# A helical minibinder against ComK

The target was competence protein ComK from Bacillaceae.

Target sequence: MLTRYFINNETYAFHSNFDSCGDENSKVIEKERKIKVRKSPLKIVQDSYKHIGSDYNGAVRGARAILNRRNHIPVVYSGPAEIVLIQFPTTDHLGKIWIVNKYIDDVKPMEEDSTLIQMVNGHTIEIGLRFQLVHDRRMEATFLQTIALQRHSIIL

Starting binder sequence: SVDKELQQIEGILELMLRLREKSRDNRNAYRDYYEQFEELAAQATPADRARVERIRQYLDELAEFFAQ

A model of the two together, with the target as the first chain:
């Protein structure tokens, strides 16, 4: 189980994984492997922003300036790398699932107001929200991904 | 696939229409989606016809909004 992990181009998703003591760790899904990390999903996100010299709360404010929502809003991690993060609840609503938008292949409704996300590598993740909410967040994230890339291209 | 990419463009344009005044800063995104749509529409099948027409309507509405 790793004690350090930063979001990178191999990172597809990561989610809450509670140990026998009730402590929140993470399971990370990468392109080629799955990794256990001794940090909560939110801690991974916060530490990743610091690692690139940025700030998670600043990214939230940036997303709010573009979108009409305030809570559980997608955030840009890196415009040039096209890494936009979306957060979702687990099906039991006890934990969080974070997904890198560009690696989503498809989104399909499931029974009981849940949604299945299919990643580009074939891995599937079940989300504790109904389809329309997941779809709307995906569209917000895709829009942010476009905006963030274009604005960096203008500066160059 | 073409049909999934058209579905994404449709959803994003619906979002841009809901954003209204915030969309004014995003003309470059509009142009990008317009260009992507034109390429995809050339490859669309008859099964995609209704979605293609909805997207054209959304693009027209956004164009009118930007012209104001």
């Amino acid at each position: 189980m790793l004690t350090r992990y930063f979001i990178n181009n191999e990172t597809y998703a990561f989610h809450s994984n509670f140990d026998s003591c009730g402590d929140e760790n993470s399971k990370v899904i990468e392109k080629e492997r799955k990794i256990k990390v001794r940090k909560s999903p939110l801690k991974i996100v916060q530490d990743s922003y610091k690692h690139i010299g940025s700030d998670y709360n600043g990214a939230v404010r940036g997303a709010r300036a573009i979108l009409n929502r305030r809570n559980h809003i997608p955030v840009v991690y890196s415009g040039p790398a096209e890494i936009v993060l979306i957060q979702f609840p687990t099906t039991d609503h006890l934990g969080k699932i974070w997904i890198v938008n560009k690696y989503i292949d498809d989104v399909k409704p499931m029974e009981e107001d849940s949604t299945l996300i299919q990643m580009v590598n074939g891995h599937t993740i079940e989300i504790g929200l109904r389809f329309q909410l997941v779809h709307d967040r995906r569209m917000e994230a895709t829009f942010l991904q476009t905006i963030a890339l274009q604005r960096h291209s203008i500066i160059l | 696939s073409v049909d999934k990419e058209l579905q994404q463009i449709e959803g994003i344009l619906e979002l841009m229409l809901r954003l209204r005044e915030k969309s004014r800063d995003n003309r470059n995104a509009y142009r990008d989606y317009y260009e992507q749509f034109e390429e995809l529409a050339a490859q669309a099948t008859p099964a995609d016809r209704a979605r293609v027409e909805r997207i054209r309507q959304y693009l027209d509405e956004l164009a009118e909004f930007f012209a104001q």

All structures and outcomes described here were predicted by computation, and none was measured.

## The face around target F143 and Q150

The first mutant combined R18L and A29Y in the binder. R18, on helix 1, had no steady target contact, while the backbone of A29, on helix 2, hydrogen-bonded to target Q150. The mutant was predicted to bind far more loosely than the parent sequence, and no reliable pose emerged. A tyrosine may have been too large for the space beside the target helix, although R18L could also have contributed.

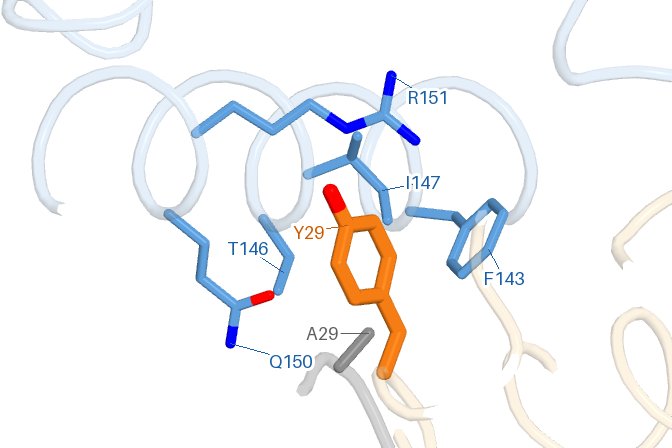
A29Y laid onto the earlier pose near target F143, T146 and Q150, with the old side chain gray, the new one orange and target residues blue. In every panel, a dashed line is a polar contact in that particular model; the text counts only contacts that most of the models share.

I12R replaced a helix 1 isoleucine that lay against target M139, T142 and F143. The change strongly disfavored predicted binding, and the binder could no longer be placed with confidence. Burying a long, charged side chain against this largely nonpolar patch was probably too costly.

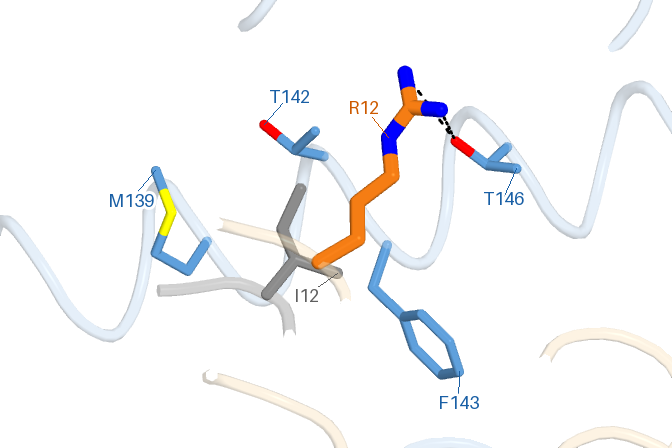
I12R with target M139, T142, F143 and T146.

Q8E and N26H came together. Binder Q8 had rested on target M139, and N26, on helix 2, on target F143. This mutant was expected to bind about as well as the parent sequence. E8 formed a salt bridge with target R138, and H26 stayed on F143. An exposed ion pair often gains little over solvation by water, which might explain the lack of benefit.

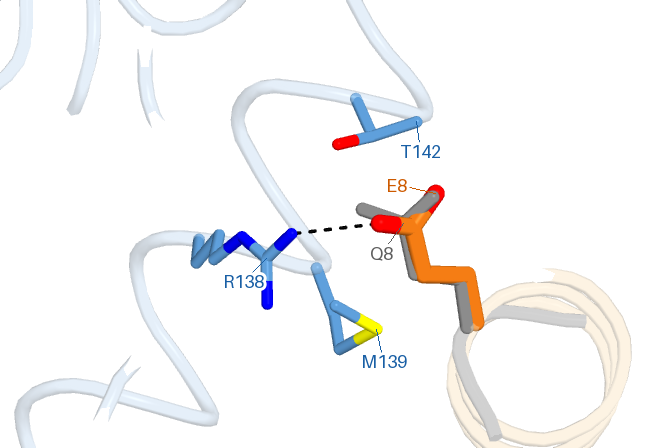
Q8E with target R138, M139 and T142.

The next mutant paired K4D with A29S. Binder K4 had formed a salt bridge with target D106, and A29 had the backbone hydrogen bond to Q150. Predicted binding was far weaker, with no trustworthy pose. Placing an aspartate near target D105 and D106 plausibly turned attraction into repulsion, but the effect of the serine could not be separated.

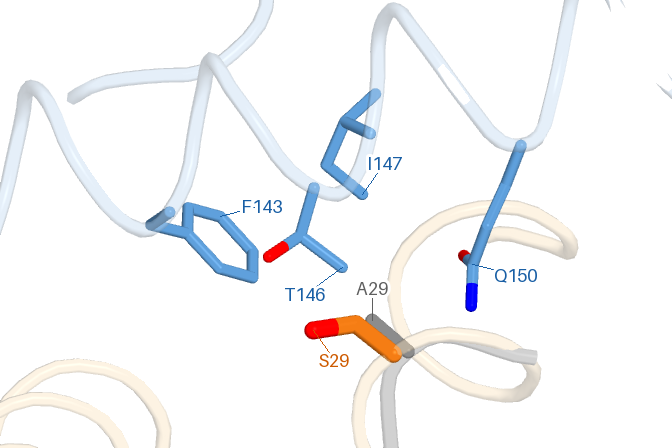
A29S laid onto the earlier pose, with target F143, T146, I147 and Q150.

## Helix 2 along target F143 and T146

Y33I removed a binder tyrosine that both packed against target T146 and hydrogen-bonded to it. The change disfavored binding in the prediction. I33 made no steady target contact, and binder I12 lost its packing on F143. Isoleucine presumably lacked the reach of the ring, and it had no hydroxyl to offer.

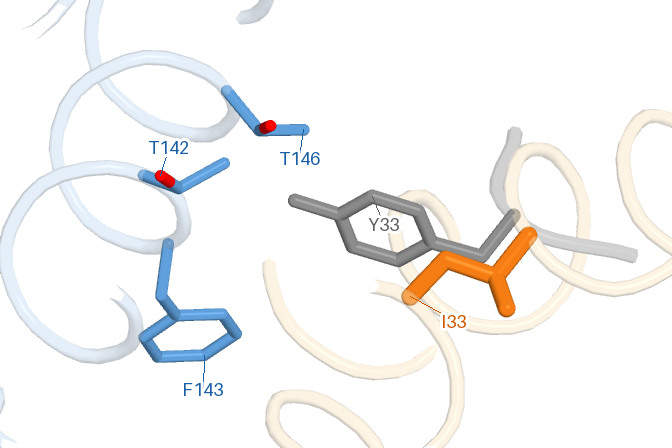
Y33I with target T142, F143 and T146.

N26S shortened the binder asparagine that sat on target F143. The mutant was predicted to bind about equally well. S26 only grazed the ring, and I12 again came off F143, so neither contact seemed essential.

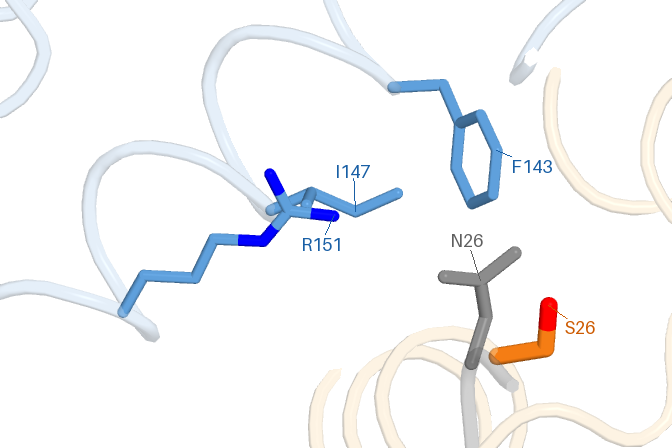
N26S with target F143, I147 and R151.

N26V and Y33Q then altered both helix 2 residues, the one on target F143 and the one on T146. The result was a looser predicted binder than the parent sequence. V26 scarcely reached F143, Q33 found no steady partner, and I12 lost F143 once more. Since position 26 had tolerated other residues and Y33I had cost predicted binding alone, the missing tyrosine was the likelier cause.

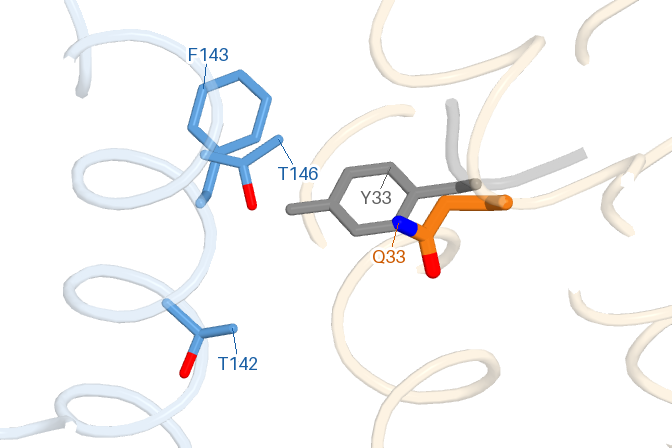
Y33Q with target T142, F143 and T146.

## The target helix from R138 to Q150

L15V trimmed a helix 1 leucine that packed against target E140 and F143. The change disfavored predicted binding. V15 kept both neighbors and added M139, while binder K4 switched its salt bridge from target D106 to D105. The contacts alone did not explain the loss; perhaps valine filled the space less well or, being beta-branched, suited the helix less.

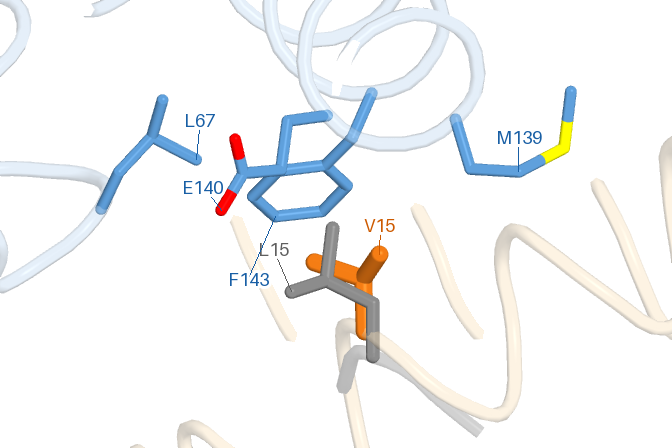
L15V with target L67, M139, E140 and F143.

D32T changed a helix 2 aspartate that only brushed target T146 and Q150. This mutant was computed to bind far better, and it became the parent sequence. T32 packed against T146 and hydrogen-bonded to Q150. Threonine offers a methyl group and a hydroxyl, which likely suited these neutral neighbors without the cost of stripping water from a carboxylate.

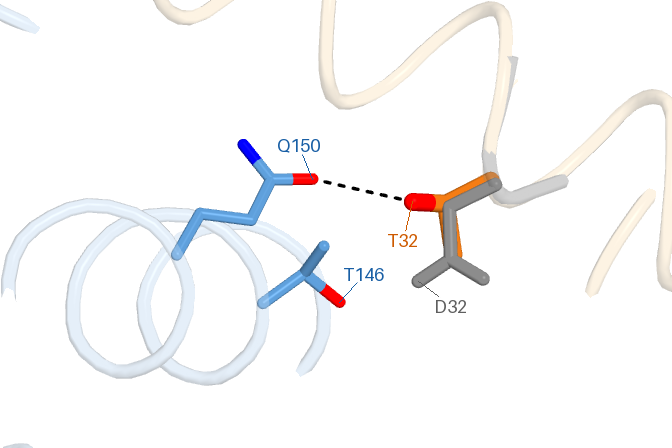
D32T with target T146 and Q150.

Q8L and I12V were made together on that background. Binder Q8 had touched target M139, and I12 had covered M139, T142 and F143. The pair gave a tighter predicted binder, and both changes were carried forward. L8 lay against target R138, V12 retained the isoleucine's contacts, and K4 gained a salt bridge to D105. Leucine may have suited the aliphatic stem of the arginine, but neither change was tested alone.

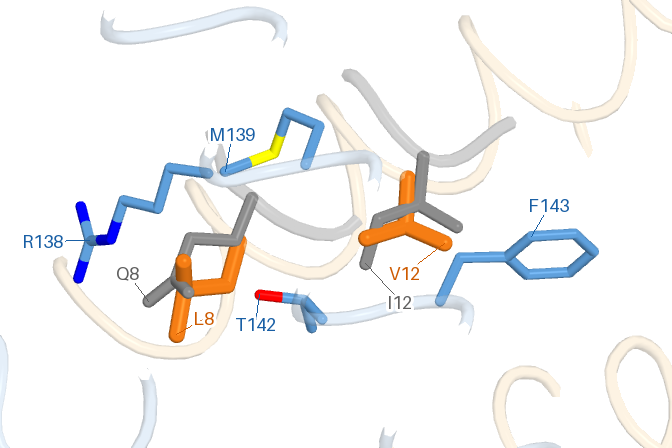
Q8L and I12V with target R138, M139, T142 and F143.

## Helix 1 from target M139 to L67

L15H returned to the binder leucine on target E140 and F143. The change strongly disfavored predicted binding. H15 held only F143, and binder L19 lost its contact with target L67. Together with the valine result, this suggested that the site needed both the shape and the nonpolar character of leucine.

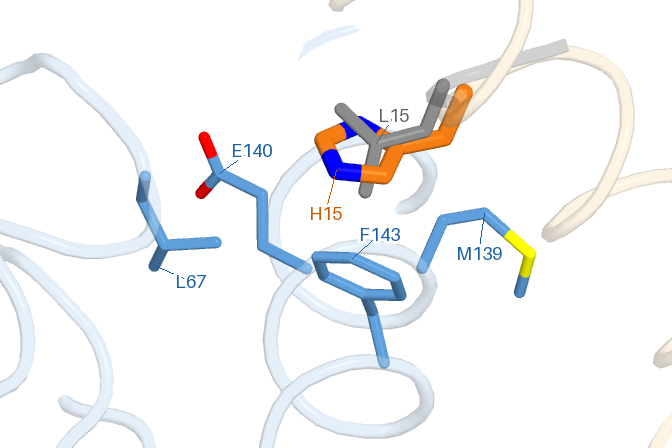
L15H with target L67, M139, E140 and F143.

G11V added a side chain where the binder's glycine had only skimmed target M139. The mutant was expected to bind much worse. V11 pressed against target H135 and M139, while binder A29 lost the packing it had on F143 in the parent sequence. The added bulk may have propped helix 1 away from the target and disturbed the fit of helix 2.

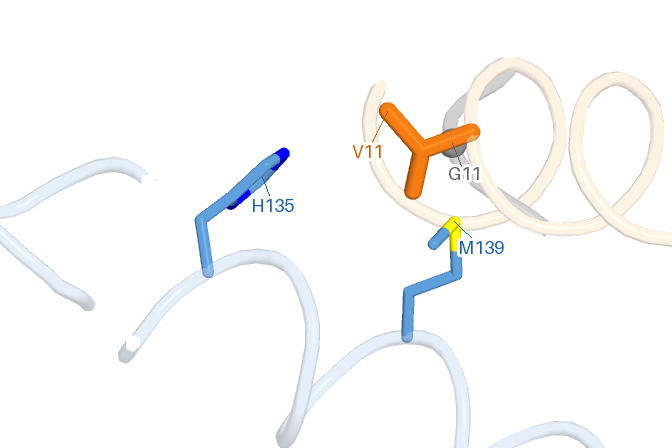
G11V with target H135 and M139.

L8V was combined with L19Y. Binder L8 had rested on target R138, and L19 on L67 and F143. The outcome was looser predicted binding. V8 made only glancing contacts. Y19 kept L67, reached N68 and hydrogen-bonded to E140, but left F143, as did binder L15. Uncovering that ring may have outweighed the new hydrogen bond, though the shorter V8 could have shared the blame.

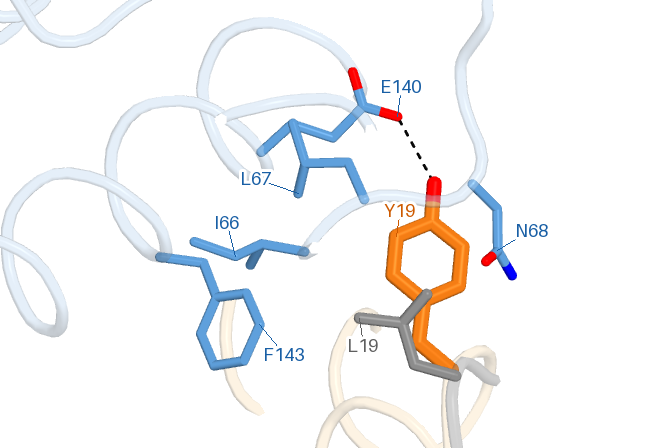
L19Y with target I66, L67, N68, E140 and F143.

## The flanks of the interface

N28Q lengthened a helix 2 residue that, in the current parent sequence, only grazed target Q150 and I154. Its influence on predicted binding was neutral. Q28 packed on Q150, which also gained a hydrogen bond to the backbone of binder D25. However, T32 lost its contacts with T146 and Q150, and A29 came off F143. The gains and losses apparently offset each other.

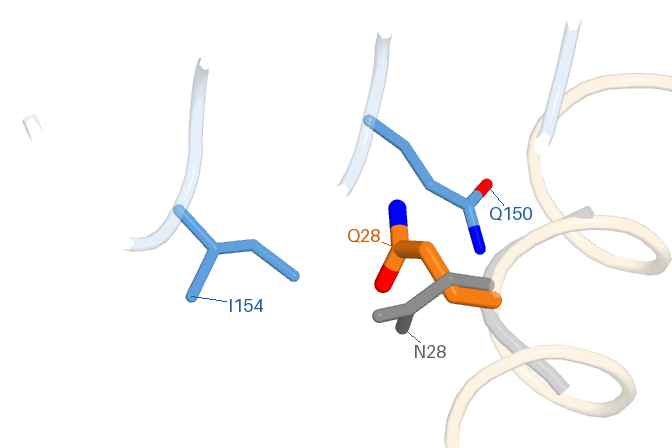
N28Q with target Q150 and I154.

L8V appeared again, now with D25W. Binder L8 had lain on target R138, while D25, on helix 2, packed against I147 and formed a salt bridge with R151. This mutant was computed to bind far worse. V8 settled on M139, and W25 had no steady target contact. The drop exceeded that of the other L8V mutant, which pointed toward the lost aspartate without proving it responsible.

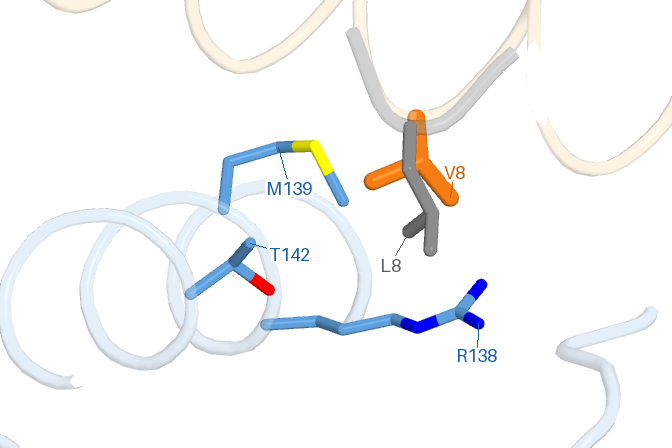
L8V with target R138, M139 and T142.

G11M and V12L enlarged adjacent helix 1 residues, the glycine just touching target M139 and the valine on M139, T142 and F143. Predicted binding was much weaker. M11 met H135 and M139, and L12 kept T142 and F143 but lost M139. Along the helix, binder K4, L8 and L15 lost their packing on target D106, R138 and E140, respectively. As with G11V, crowding at position 11 was a plausible cause, which left the effect of V12L uncertain.

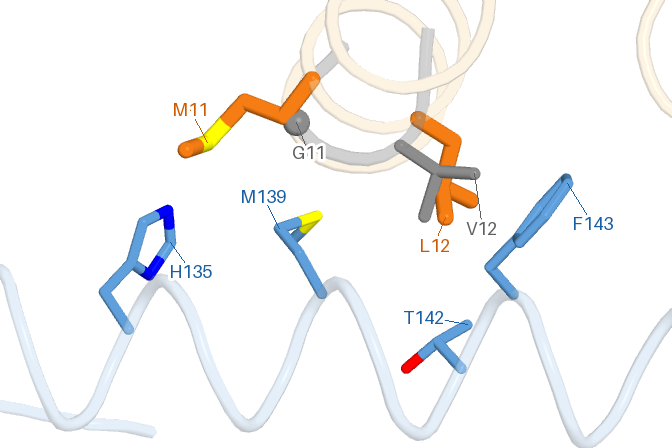
G11M and V12L with target H135, M139, T142 and F143.

E21H changed a residue in the binder's loop that had no steady target contact. It made no appreciable difference to predicted binding. H21 hydrogen-bonded to target N68, but a bond between exposed loop residues probably gained little in competition with water.

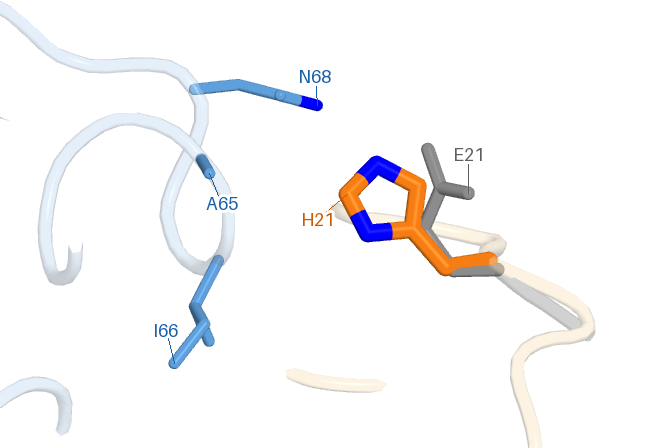
E21H with target A65, I66 and N68.

D25E extended the binder aspartate that touched target I147 and paired with R151. The mutant was predicted to bind worse than the parent sequence. E25 preserved both interactions and added packing on R151, so the contacts did not account for the decline. Holding a longer, more flexible side chain in place may have cost more.

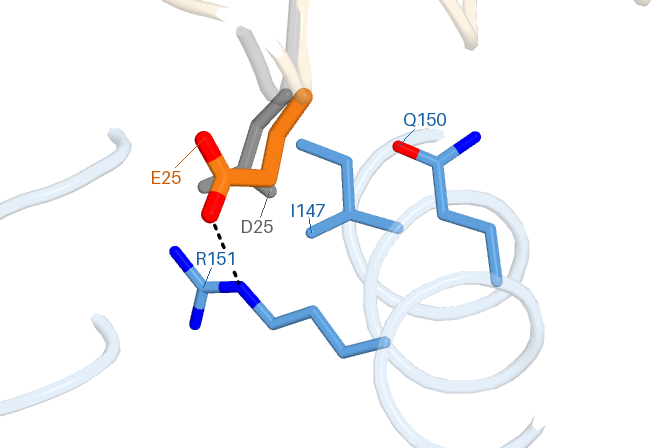
D25E with target I147, Q150 and R151.

## What ComK wants from a binder

The best design carried Q8L, I12V and D32T. It was predicted to bind far better than the starting design, with a confidently modelled interface.

Final binder sequence: SVDKELQLIEGVLELMLRLREKSRDNRNAYRTYYEQFEELAAQATPADRARVERIRQYLDELAEFFAQ

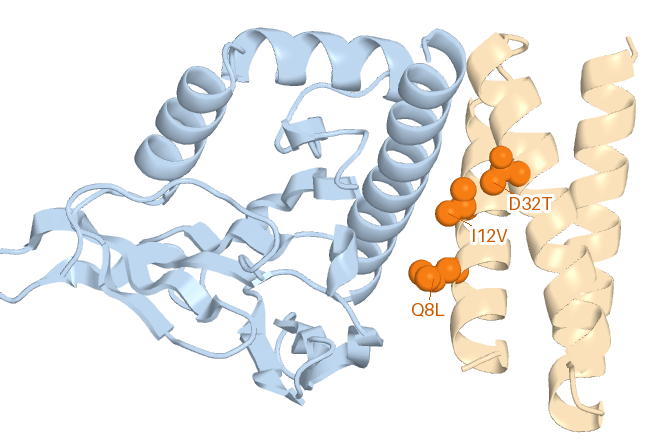
The whole final complex, with the target pale blue, the binder pale orange and side chains that differ from the start as orange spheres.

The predictions favored nonpolar cover for the target helix around M139 and F143, supplied by binder V12, L15, M16, L19 and A29, with L8 alongside on target R138. Size mattered: leucine was preferred at position 15, valine or isoleucine served at 12, and glycine at 11 seemed to allow a close approach. On helix 2, the predictions favored threonine at 32, against target T146 and Q150, and tyrosine at 33, reaching T146. Complementary charges flanked this core, with binder K4 near target D105 and D106, and the short acid D25 at target R151.

The predictions argued against bulk at binder position 11, arginine at 12, histidine or valine at 15, and loss of the tyrosine at 33. An acid at 4 and replacements for A29 also looked risky, though these were only tested in pairs. Positions 21, 26 and 28 tolerated change, but new polar contacts at the rim brought no predicted gain on their own.